# Reading a Minibinder Interface, Swap by Swap

Our starting design is a helical minibinder of 78 residues. Its first and third helices do most of the work of lying against the target, an SRPBCC domain-containing protein from Acidobacteriota.

Starting design: DDEDDDDENLIQLLQMILPQLKKLLKKNKKNGNSKVTKAIKKLIDALEQLAAVVESNDDDYEAKKAAAKKVKKAVKEL

Target: MNELRTEIEIDAAPEKIWAVLLDFERYPAWNPLIRSISGEASKGSRLLVRIKPEGGIGMTLRPEVIAADENKKLAWKGQLGFSGIFDGRHEFIINKNGSGRVVFVHREQFSGFLVPIIWPFFEKKVKRGFEDMNAALKRVAEGS

Predicted structure:
């Protein structure tokens, strides 16, 4: 099991961050990683997600929502090919820390028999994509 | 179709990593262990077979499963 986990502090209420994350129509205007996303943010629904990190290859994914806990967590799972080859569990998590500020956690867990082969080639690029999105979310949520 | 998108994404990923594995094979032939070189070659062959089966668009799940099993075995041997 391989995991990418990034965090960023955001000076905004959880409700504001949640609203930005669920405003799927606005993603093309701000999100440098998730170029478009559509569907219903409810458990069991499938999304249509276009991911393209800067300078990278774009992919169209149809993940299944596994959690949509208001103001707390939006998560989905997906796969390349069929299950067991290269599977991902993606999470957006909104936590309050001890200072009352919000920590946004952006993480994904990868599993499947191709992960050990693919990981060295893609891990750094994907992590940079997560960090780019996190910074953009912070800017929008804190906005002037 | 949802299944077609998953297959296309797998093909894209394999097309990205196969050239890098072939480059690694050439380096290992020059400087490396023949056992490791053989294992990398088996993996490349298995991945090419998986890509070909997925790309055929025949929806032959058993052929895809068999090709995936060969890849899994080749990964385990590394």
């Amino acid at each position: 099991m391989n995991e990418l986990r990034t965090e960023i502090e955001i000076d905004a209420a959880p409700e504001k961050i949640w609203a930005v994350l669920l405003d799927f129509e606005r993603y093309p205007a701000w999100n440098p990683l998730i170029r478009s996303i559509s569907g219903e943010a409810s458990k069991g629904s499938r999304l249509l997600v276009r991911i393209k990190p800067e300078g990278g290859i774009g992919m169209t994914l149809r993940p299944e929502v596994i959690a949509a806990d208001e103001n707390k967590k939006l998560a989905w799972k997906g796969q390349l090919g069929f299950s067991g080859i290269f599977d991902g569990r993606h999470e957006f998590i909104i936590n309050k820390n001890g200072s009352g500020r919000v920590v946004f956690v952006h993480r994904e867990q990868f599993s499947g028999f191709l992960v050990p082969i693919i990981w060295p080639f893609f891990e750094k690029k994907v992590k940079r994509g997560f960090e780019d999105m996190n910074a953009a979310l912070k800017r929008v949520a804190e906005g002037s | 179709d949802d299944e077609d998108d998953d297959d296309e994404n797998l093909i894209q990923l394999l097309q990205m990593i196969l050239p890098q594995l072939k480059k690694l094979l050439k380096k290992n032939k020059k400087n490396g262990n023949s056992k490791v070189t053989k294992a990398i070659k088996k993996l490349i062959d298995a991945l090419e077979q998986l890509a070909a089966v997925v790309e055929s668009n025949d929806d032959d799940y058993e052929a895809k499963k068999a090709a995936a099993k060969k890849v899994k075995k080749a990964v385990k041997e590394l």

At the acidic beginning of helix 1, the binder's Asp2 and Asp5 pair with target arginines. The helix then passes a strand and loops, forming hydrogen bonds to their backbone, and reaches a hydrophobic helix bearing target Ile117, Ile118 and Phe121. The binder's helix 3 covers target Phe82 and Phe113.

Every structure and binding outcome here is computed, and none is measured. Each trial alters the incumbent, the best design so far, and is judged against it.

## Trial 1

The binder's Gln12, in helix 1, hydrogen-bonds to the backbone of target Gly58. Does lysine in place of Gln12 bring stronger predicted binding?

Prediction: No; binding roughly matches the starting design, which stays the incumbent. Lysine makes the same bond, so either donor seems to serve.

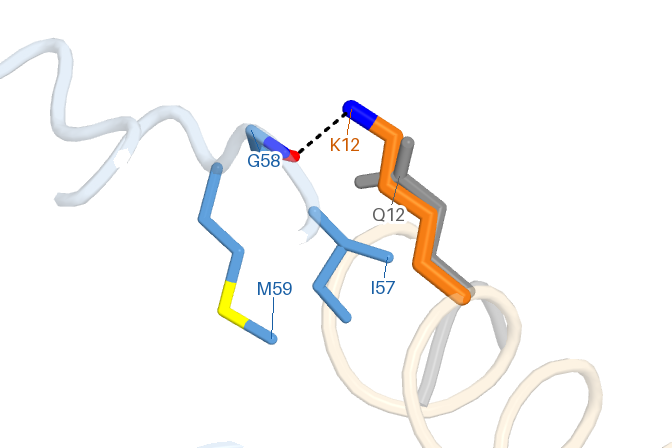
Lysine in place of Gln12 near target Ile57, Gly58 and Met59, with the old side chain gray, the new one orange and target residues blue. Only one of the repeated predictions is pictured each time, with dashes for its possible hydrogen bonds; the text goes by what most predictions agree on, which may be fewer bonds.

## Trial 2

Asp6, in helix 1, rests on target Gln79 and Gly81, with a backbone-to-backbone hydrogen bond to the glycine. Would asparagine in place of Asp6 leave modelled binding unaffected?

Prediction: Yes, essentially, and the swap is dropped. Asparagine preserves these contacts, suggesting the charge is dispensable.

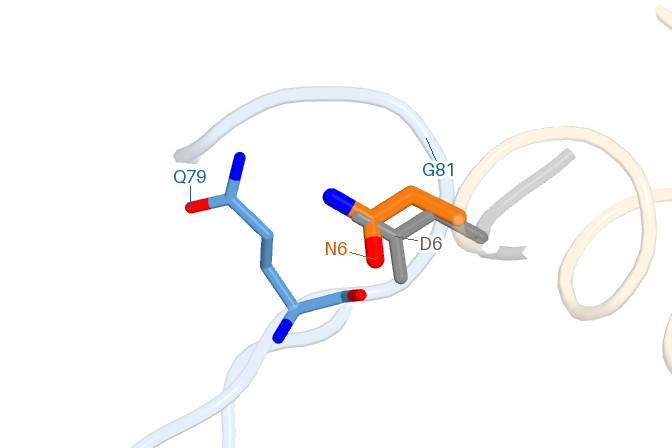
Asparagine in place of Asp6, beside target Gln79 and Gly81.

## Trial 3

In helix 1, Asp5 forms a salt bridge with target Arg62, and Leu14 grazes target Leu114. Would glycine in place of Asp5, with isoleucine in place of Leu14, be expected to mature affinity?

Prediction: No, affinity stays flat, and neither swap is kept. Neither new residue holds a steady target contact, so the salt bridge may be worth little.

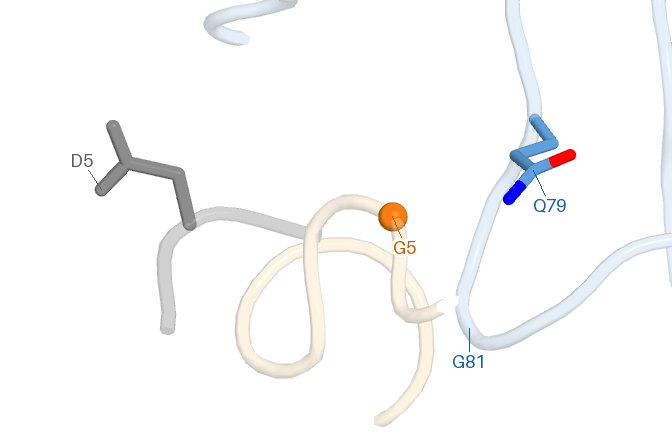
Glycine in place of Asp5, with the old binder overlaid on the new pose and target Gln79 and Gly81 drawn.

## Trial 4

Asp6 lies against target Gln79 and Gly81, while Val54, in helix 2, has no lasting target contact. Is predicted binding worse or better with glutamine in place of Asp6 and tyrosine in place of Val54?

Prediction: Better, most likely, and this becomes the incumbent. Gln6 retains the backbone bond and still meets target Gln79, while Tyr54 reaches target Gly81. Wider coverage of that loop may help, but we cannot credit either swap alone.

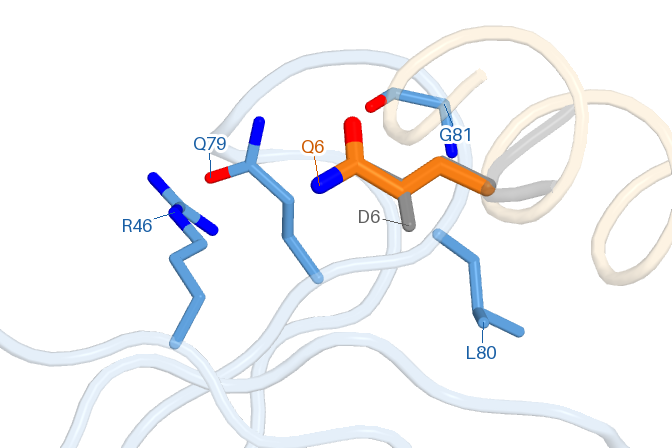
Glutamine in place of Asp6, with target Arg46, Gln79, Leu80 and Gly81.

## Trial 5

Asp2, at the tip of helix 1, forms salt bridges with target Arg46 and Arg62. Does valine in place of Asp2 weaken or strengthen the modelled association?

Prediction: It strengthens it, and Val2 is carried forward. Valine nestles against the same arginines. Exposed salt bridges compete with water, so covering the arginines' hydrocarbon stems may be more useful than matching their charge.

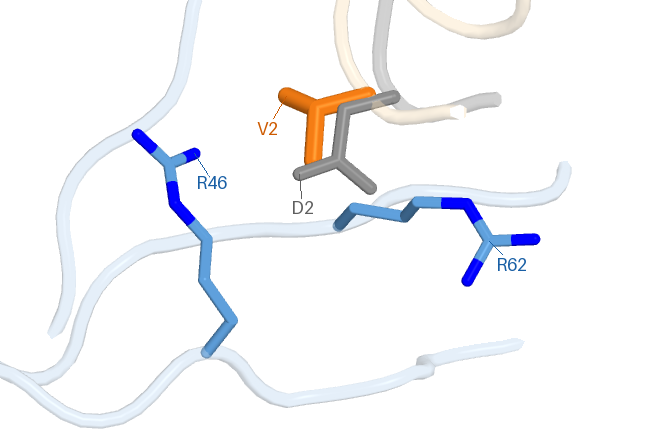
Valine in place of Asp2, beside target Arg46 and Arg62.

## Trial 6

Ile17, in helix 1, sits on target Ile118 and Phe121; Lys64, in helix 3, brushes target Phe82. With valine in place of Ile17 and phenylalanine in place of Lys64, how does predicted binding compare?

Prediction: It is far weaker, and the incumbent stands. Val17 keeps the same partners and Phe64 meets target Phe82 and Ile85, but the binder's Leu21 leaves target Ile117 and its Tyr61 leaves target Phe82. Either swap might disturb the seating.

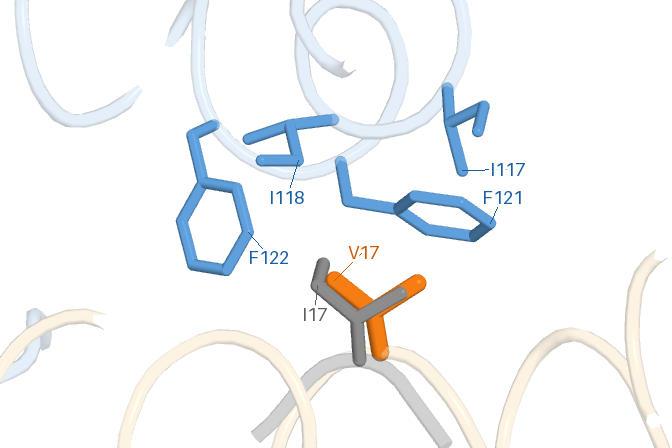
Valine in place of Ile17, with target Ile117, Ile118, Phe121 and Phe122.

## Trial 7

Leu10, in helix 1, contacts target Leu80, Gly81 and Ile85. Ala68, in helix 3, contacts target Phe82 and Phe113. Do valine in place of Leu10 and leucine in place of Ala68 bring stronger computed binding?

Prediction: No, binding weakens sharply, and both are discarded. Val10 reaches only target Leu80, while Leu68 adds target Ile85. Lost reach or added bulk could be responsible.

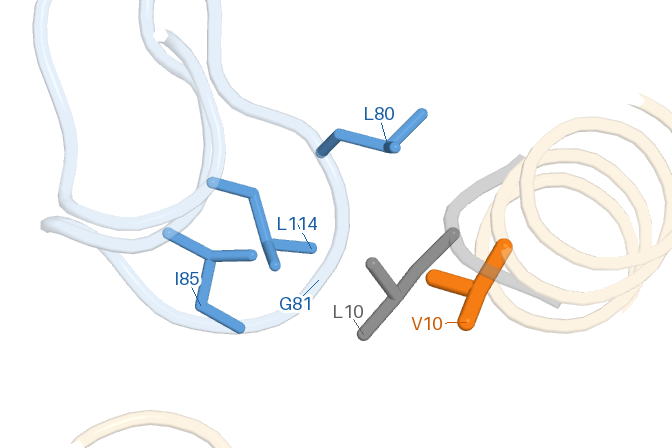
Valine in place of Leu10, with target Leu80, Gly81, Ile85 and Leu114.

## Trial 8

Asp5 pairs with target Arg62. One turn along, Asn9 touches target Met59 and Leu80 and bonds to the backbone of target Thr60. Would threonine in place of Asp5 and histidine in place of Asn9 leave predicted binding unaffected?

Prediction: No, it would drop steeply, so the incumbent remains. Thr5 hydrogen-bonds to target Arg62. His9 keeps the backbone bond but loses target Leu80, and the binder's Gln12 lets go of target Gly58. This trial alone cannot assign the cost.

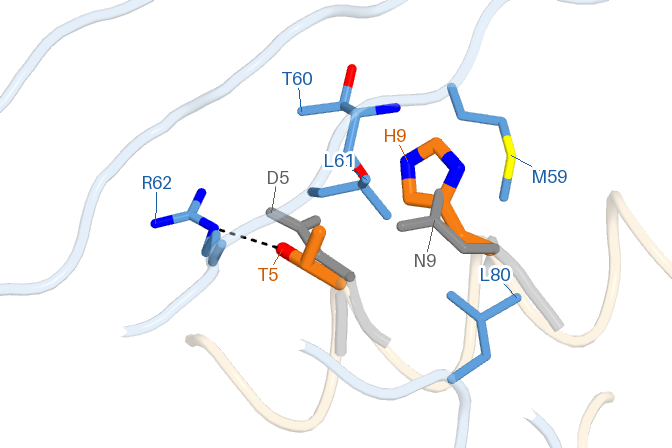
Histidine in place of Asn9 and threonine in place of Asp5, with target Met59, Thr60, Leu61, Arg62 and Leu80.

## Trial 9

The binder's Gln6 bonds to the backbone of target Gly81, and its Gln12 to that of target Gly58. Would leucine in place of Gln6, with methionine in place of Gln12, count as affinity-maturing in the model?

Prediction: No, the pair erodes affinity badly and is set aside. Both residues now only skim the target, and their hydrogen bonds are gone. Methionine has no side-chain donor, whereas the loss at position 6 suggests a displaced backbone.

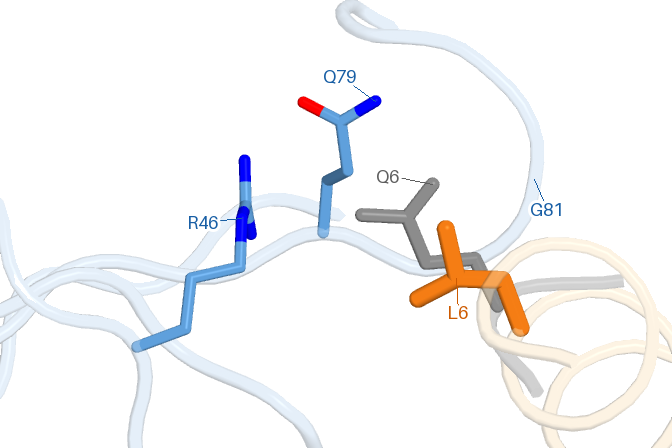
Leucine in place of Gln6, near target Arg46, Gln79 and Gly81.

## Trial 10

Ala68 faces target Phe82 and Phe113 from helix 3. Is modelled binding worse or better with only leucine in place of Ala68?

Prediction: Most likely much worse, and alanine stays. Leucine adds target Ile85, but the binder's Gln12 loses its bond to target Gly58 and Tyr54 leaves target Gly81. The larger side chain may wedge the partners apart. It could explain trial 7 by itself, leaving Val10 unresolved.

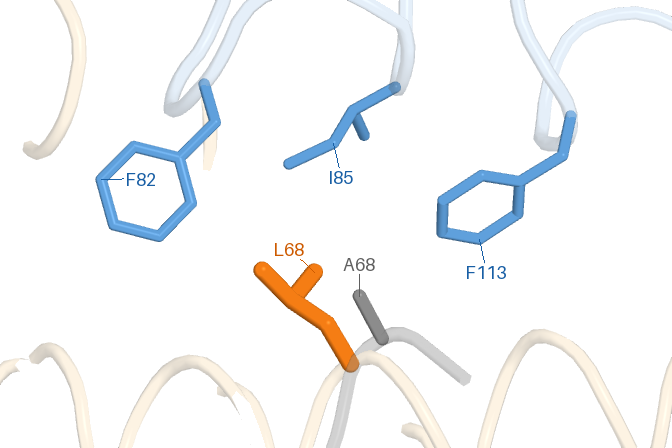
Leucine in place of Ala68, against target Phe82, Ile85 and Phe113.

## Trial 11

Met16, in helix 1, leans on target Ile57. Does phenylalanine in place of Met16 weaken or strengthen the predicted association?

Prediction: It does neither, and methionine stays. The ring also reaches target Phe121, but the binder's Leu21 loses that partner and Gln12 loses its hydrogen bond. Gains and losses may cancel.

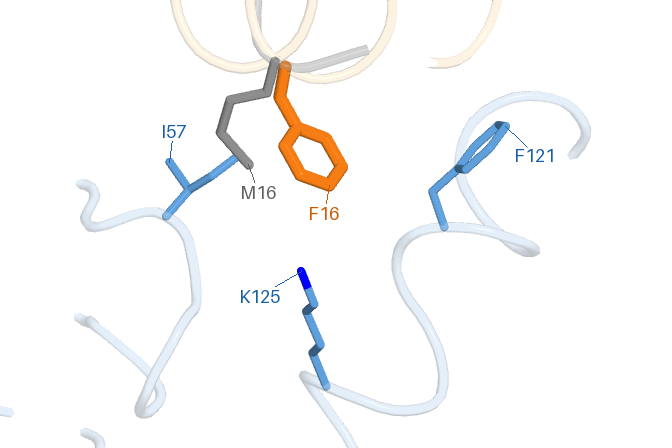
Phenylalanine in place of Met16, with target Ile57, Phe121 and Lys125.

## Trial 12

Val75, near the end of helix 3, touches target Ile117. How is a design with methionine in place of Val75 expected to bind?

Prediction: About as the incumbent does, so nothing changes. Methionine extends to target Phe113 and Pro116 as well. There seems to be room here, but no reward for filling it.

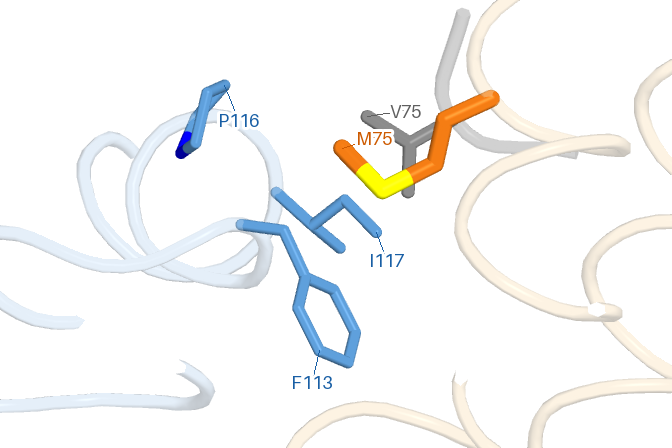
Methionine in place of Val75, with target Phe113, Pro116 and Ile117.

## Trial 13

Ile17 lies against target Ile118 and Phe121. Does phenylalanine in place of Ile17 bring stronger modelled binding?

Prediction: No, binding weakens greatly, and isoleucine stays. The ring adds target Phe122, but the binder shifts: Val2 leaves target Arg46, and Gln6 loses its bond to target Gly81. Bulk here apparently unseats the beginning of the helix.

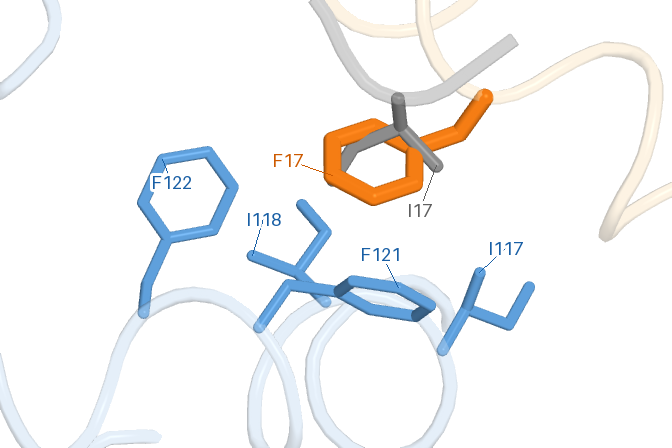
Phenylalanine in place of Ile17, among target Ile117, Ile118, Phe121 and Phe122.

## Trial 14

Asp7, in helix 1, hardly meets target Gly81, while Tyr61, in helix 3, rests on target Phe82. Would asparagine in place of Asp7 and histidine in place of Tyr61 leave computed binding unaffected?

Prediction: Yes, essentially, and neither is adopted. Asn7 remains marginal and His61 makes no steady contact, suggesting that both positions are peripheral.

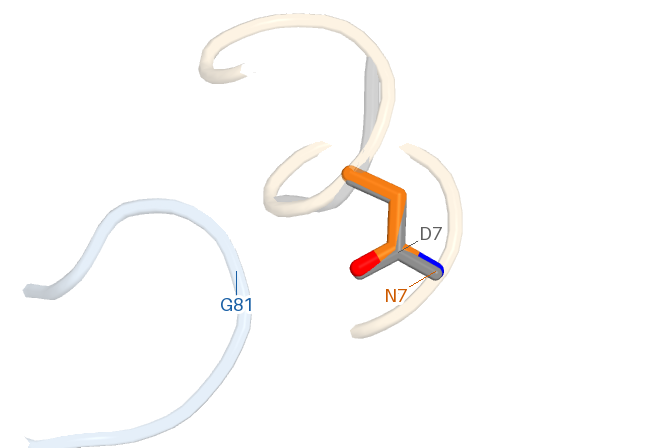
Asparagine in place of Asp7, near target Gly81.

## Trial 15

Tyr54 reaches target Gly81 from helix 2. Would leucine in place of Tyr54 be predicted to mature affinity?

Prediction: No, affinity stays level, and tyrosine is retained. Leucine has no stable contact, while the binder's Gln6 settles onto target Gly81. The tyrosine's contact therefore looks dispensable.

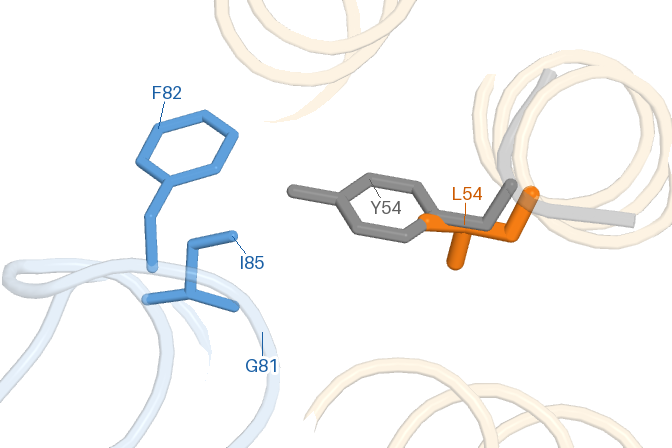
Leucine in place of Tyr54, with target Gly81, Phe82 and Ile85.

## Trial 16

Ile17 contacts target Ile118 and Phe121, and Leu47, in helix 2, just grazes target Leu114. Is predicted binding worse or better with tryptophan in place of Ile17 and tyrosine in place of Leu47?

Prediction: Far worse, most likely, and the incumbent holds. No reliable binding arrangement emerges, so we cannot read new contacts. Crowding at position 17 would fit trial 13, though Tyr47 may contribute.

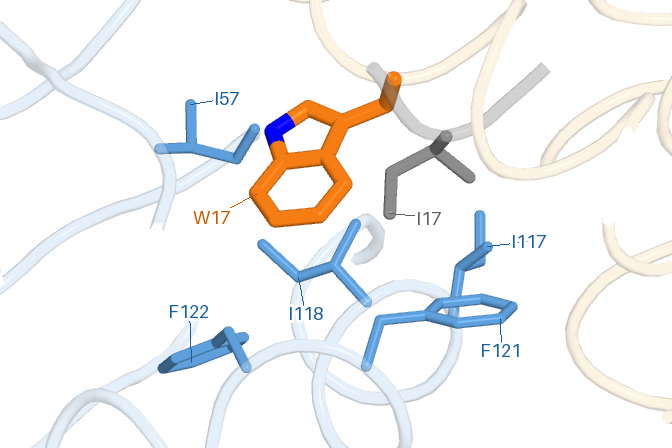
Tryptophan in place of Ile17, with target Ile57, Ile117, Ile118, Phe121 and Phe122.

## Trial 17

Asp5 still forms its salt bridge with target Arg62. Does threonine in place of Asp5, on its own, weaken or strengthen the computed association?

Prediction: It strengthens it, giving a new incumbent. Threonine both touches and hydrogen-bonds to target Arg62, and the binder's Gln6 and Gln12 gain target Gly81 and Met59, respectively. Since glycine brought no gain in trial 3, the benefit plausibly comes from threonine's fit as well as any effect of losing the charge. This also points to His9 as the liability in trial 8.

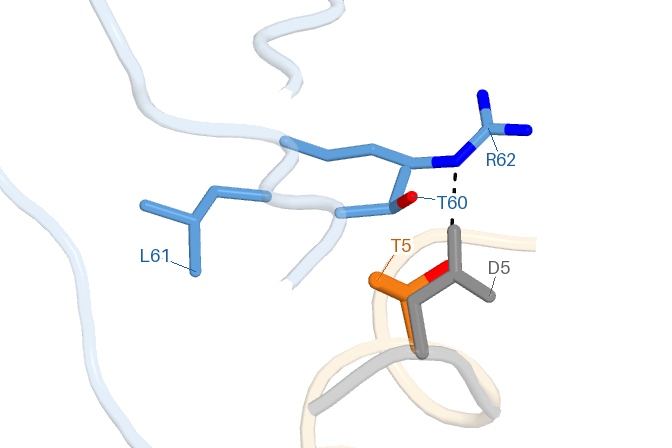
Threonine in place of Asp5, beside target Thr60, Leu61 and Arg62.

## Trial 18

Leu13, in helix 1, contacts target Leu80, Phe86 and Ile118; Lys65, in helix 3, contacts target Phe82. How does modelled binding compare with methionine in place of Leu13 and histidine in place of Lys65?

Prediction: It is tighter, and both swaps join the incumbent. Met13 keeps target Leu80 and Ile118 but loses Phe86, His65 stays on target Phe82, and Thr5 gains target Leu61. These contacts do not explain the improvement or separate the swaps.

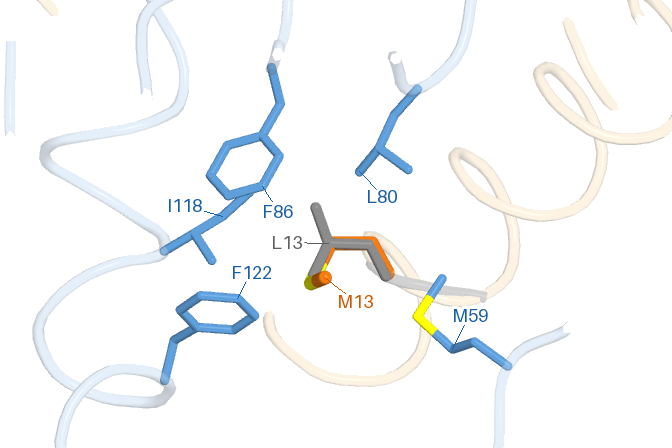
Methionine in place of Leu13, with target Met59, Leu80, Phe86, Ile118 and Phe122.

## Trial 19

Gln6 meets target Gln79 and Gly81, while Val71, in helix 3, touches target Phe113. Do asparagine in place of Gln6 and alanine in place of Val71 bring stronger predicted binding?

Prediction: No; binding matches the incumbent, which stays. The smaller residues keep the same partners and the backbone bond, suggesting some freedom in size.

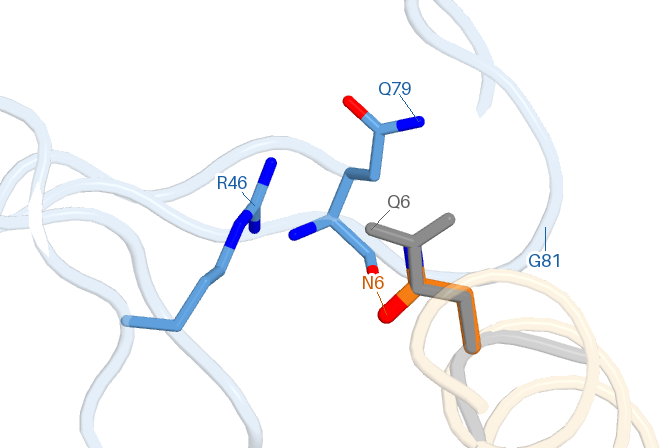
Asparagine in place of Gln6, with target Arg46, Gln79 and Gly81.

## The design and its target

The best design overall comes from trial 18 and carries Val2, Thr5, Gln6, Met13, Tyr54 and His65. It is predicted to bind far better than the start, with a confidently modelled interface.

Final design: DVEDTQDENLIQMLQMILPQLKKLLKKNKKNGNSKVTKAIKKLIDALEQLAAVYESNDDDYEAKHAAAKKVKKAVKEL

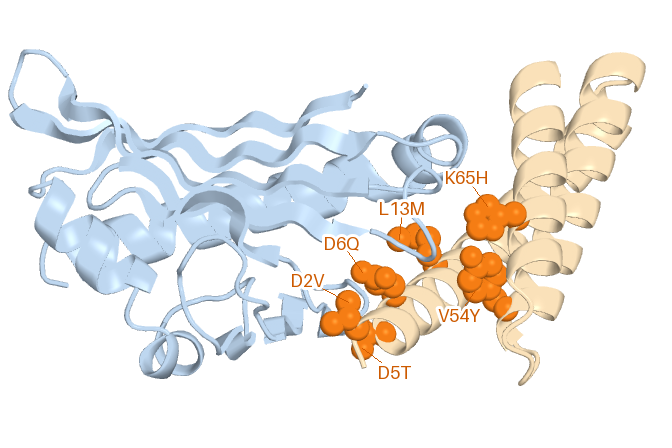
The whole final complex, with the target pale blue, the binder pale orange and side chains that differ from the start as orange spheres.

What does this target want? Beside its Arg46 and Arg62, the predictions favor compact, uncharged residues over aspartate: valine at binder position 2 and threonine at 5. Along its Gly58, Thr60 and Gly81, they favor preserving hydrogen bonds to the backbone, with an amide at binder position 6, asparagine at 9 and a donor at 12. Histidine at 9, and hydrophobic residues at 6 and 12 together, look costly.

For the target's hydrophobic surface, the predictions favor Leu10, Met13 and Ile17 in the binder's first helix, though only position 17 is tested alone. Against target Phe82 and Phe113, they favor a small Ala68, with His65 nearby as part of an improving pair. Binder positions 16, 54, 61, 71 and 75 appear more forgiving. Above all, the predictions argue against aromatic bulk at 17 and leucine at 68, where extra local contact comes at the expense of the fit elsewhere.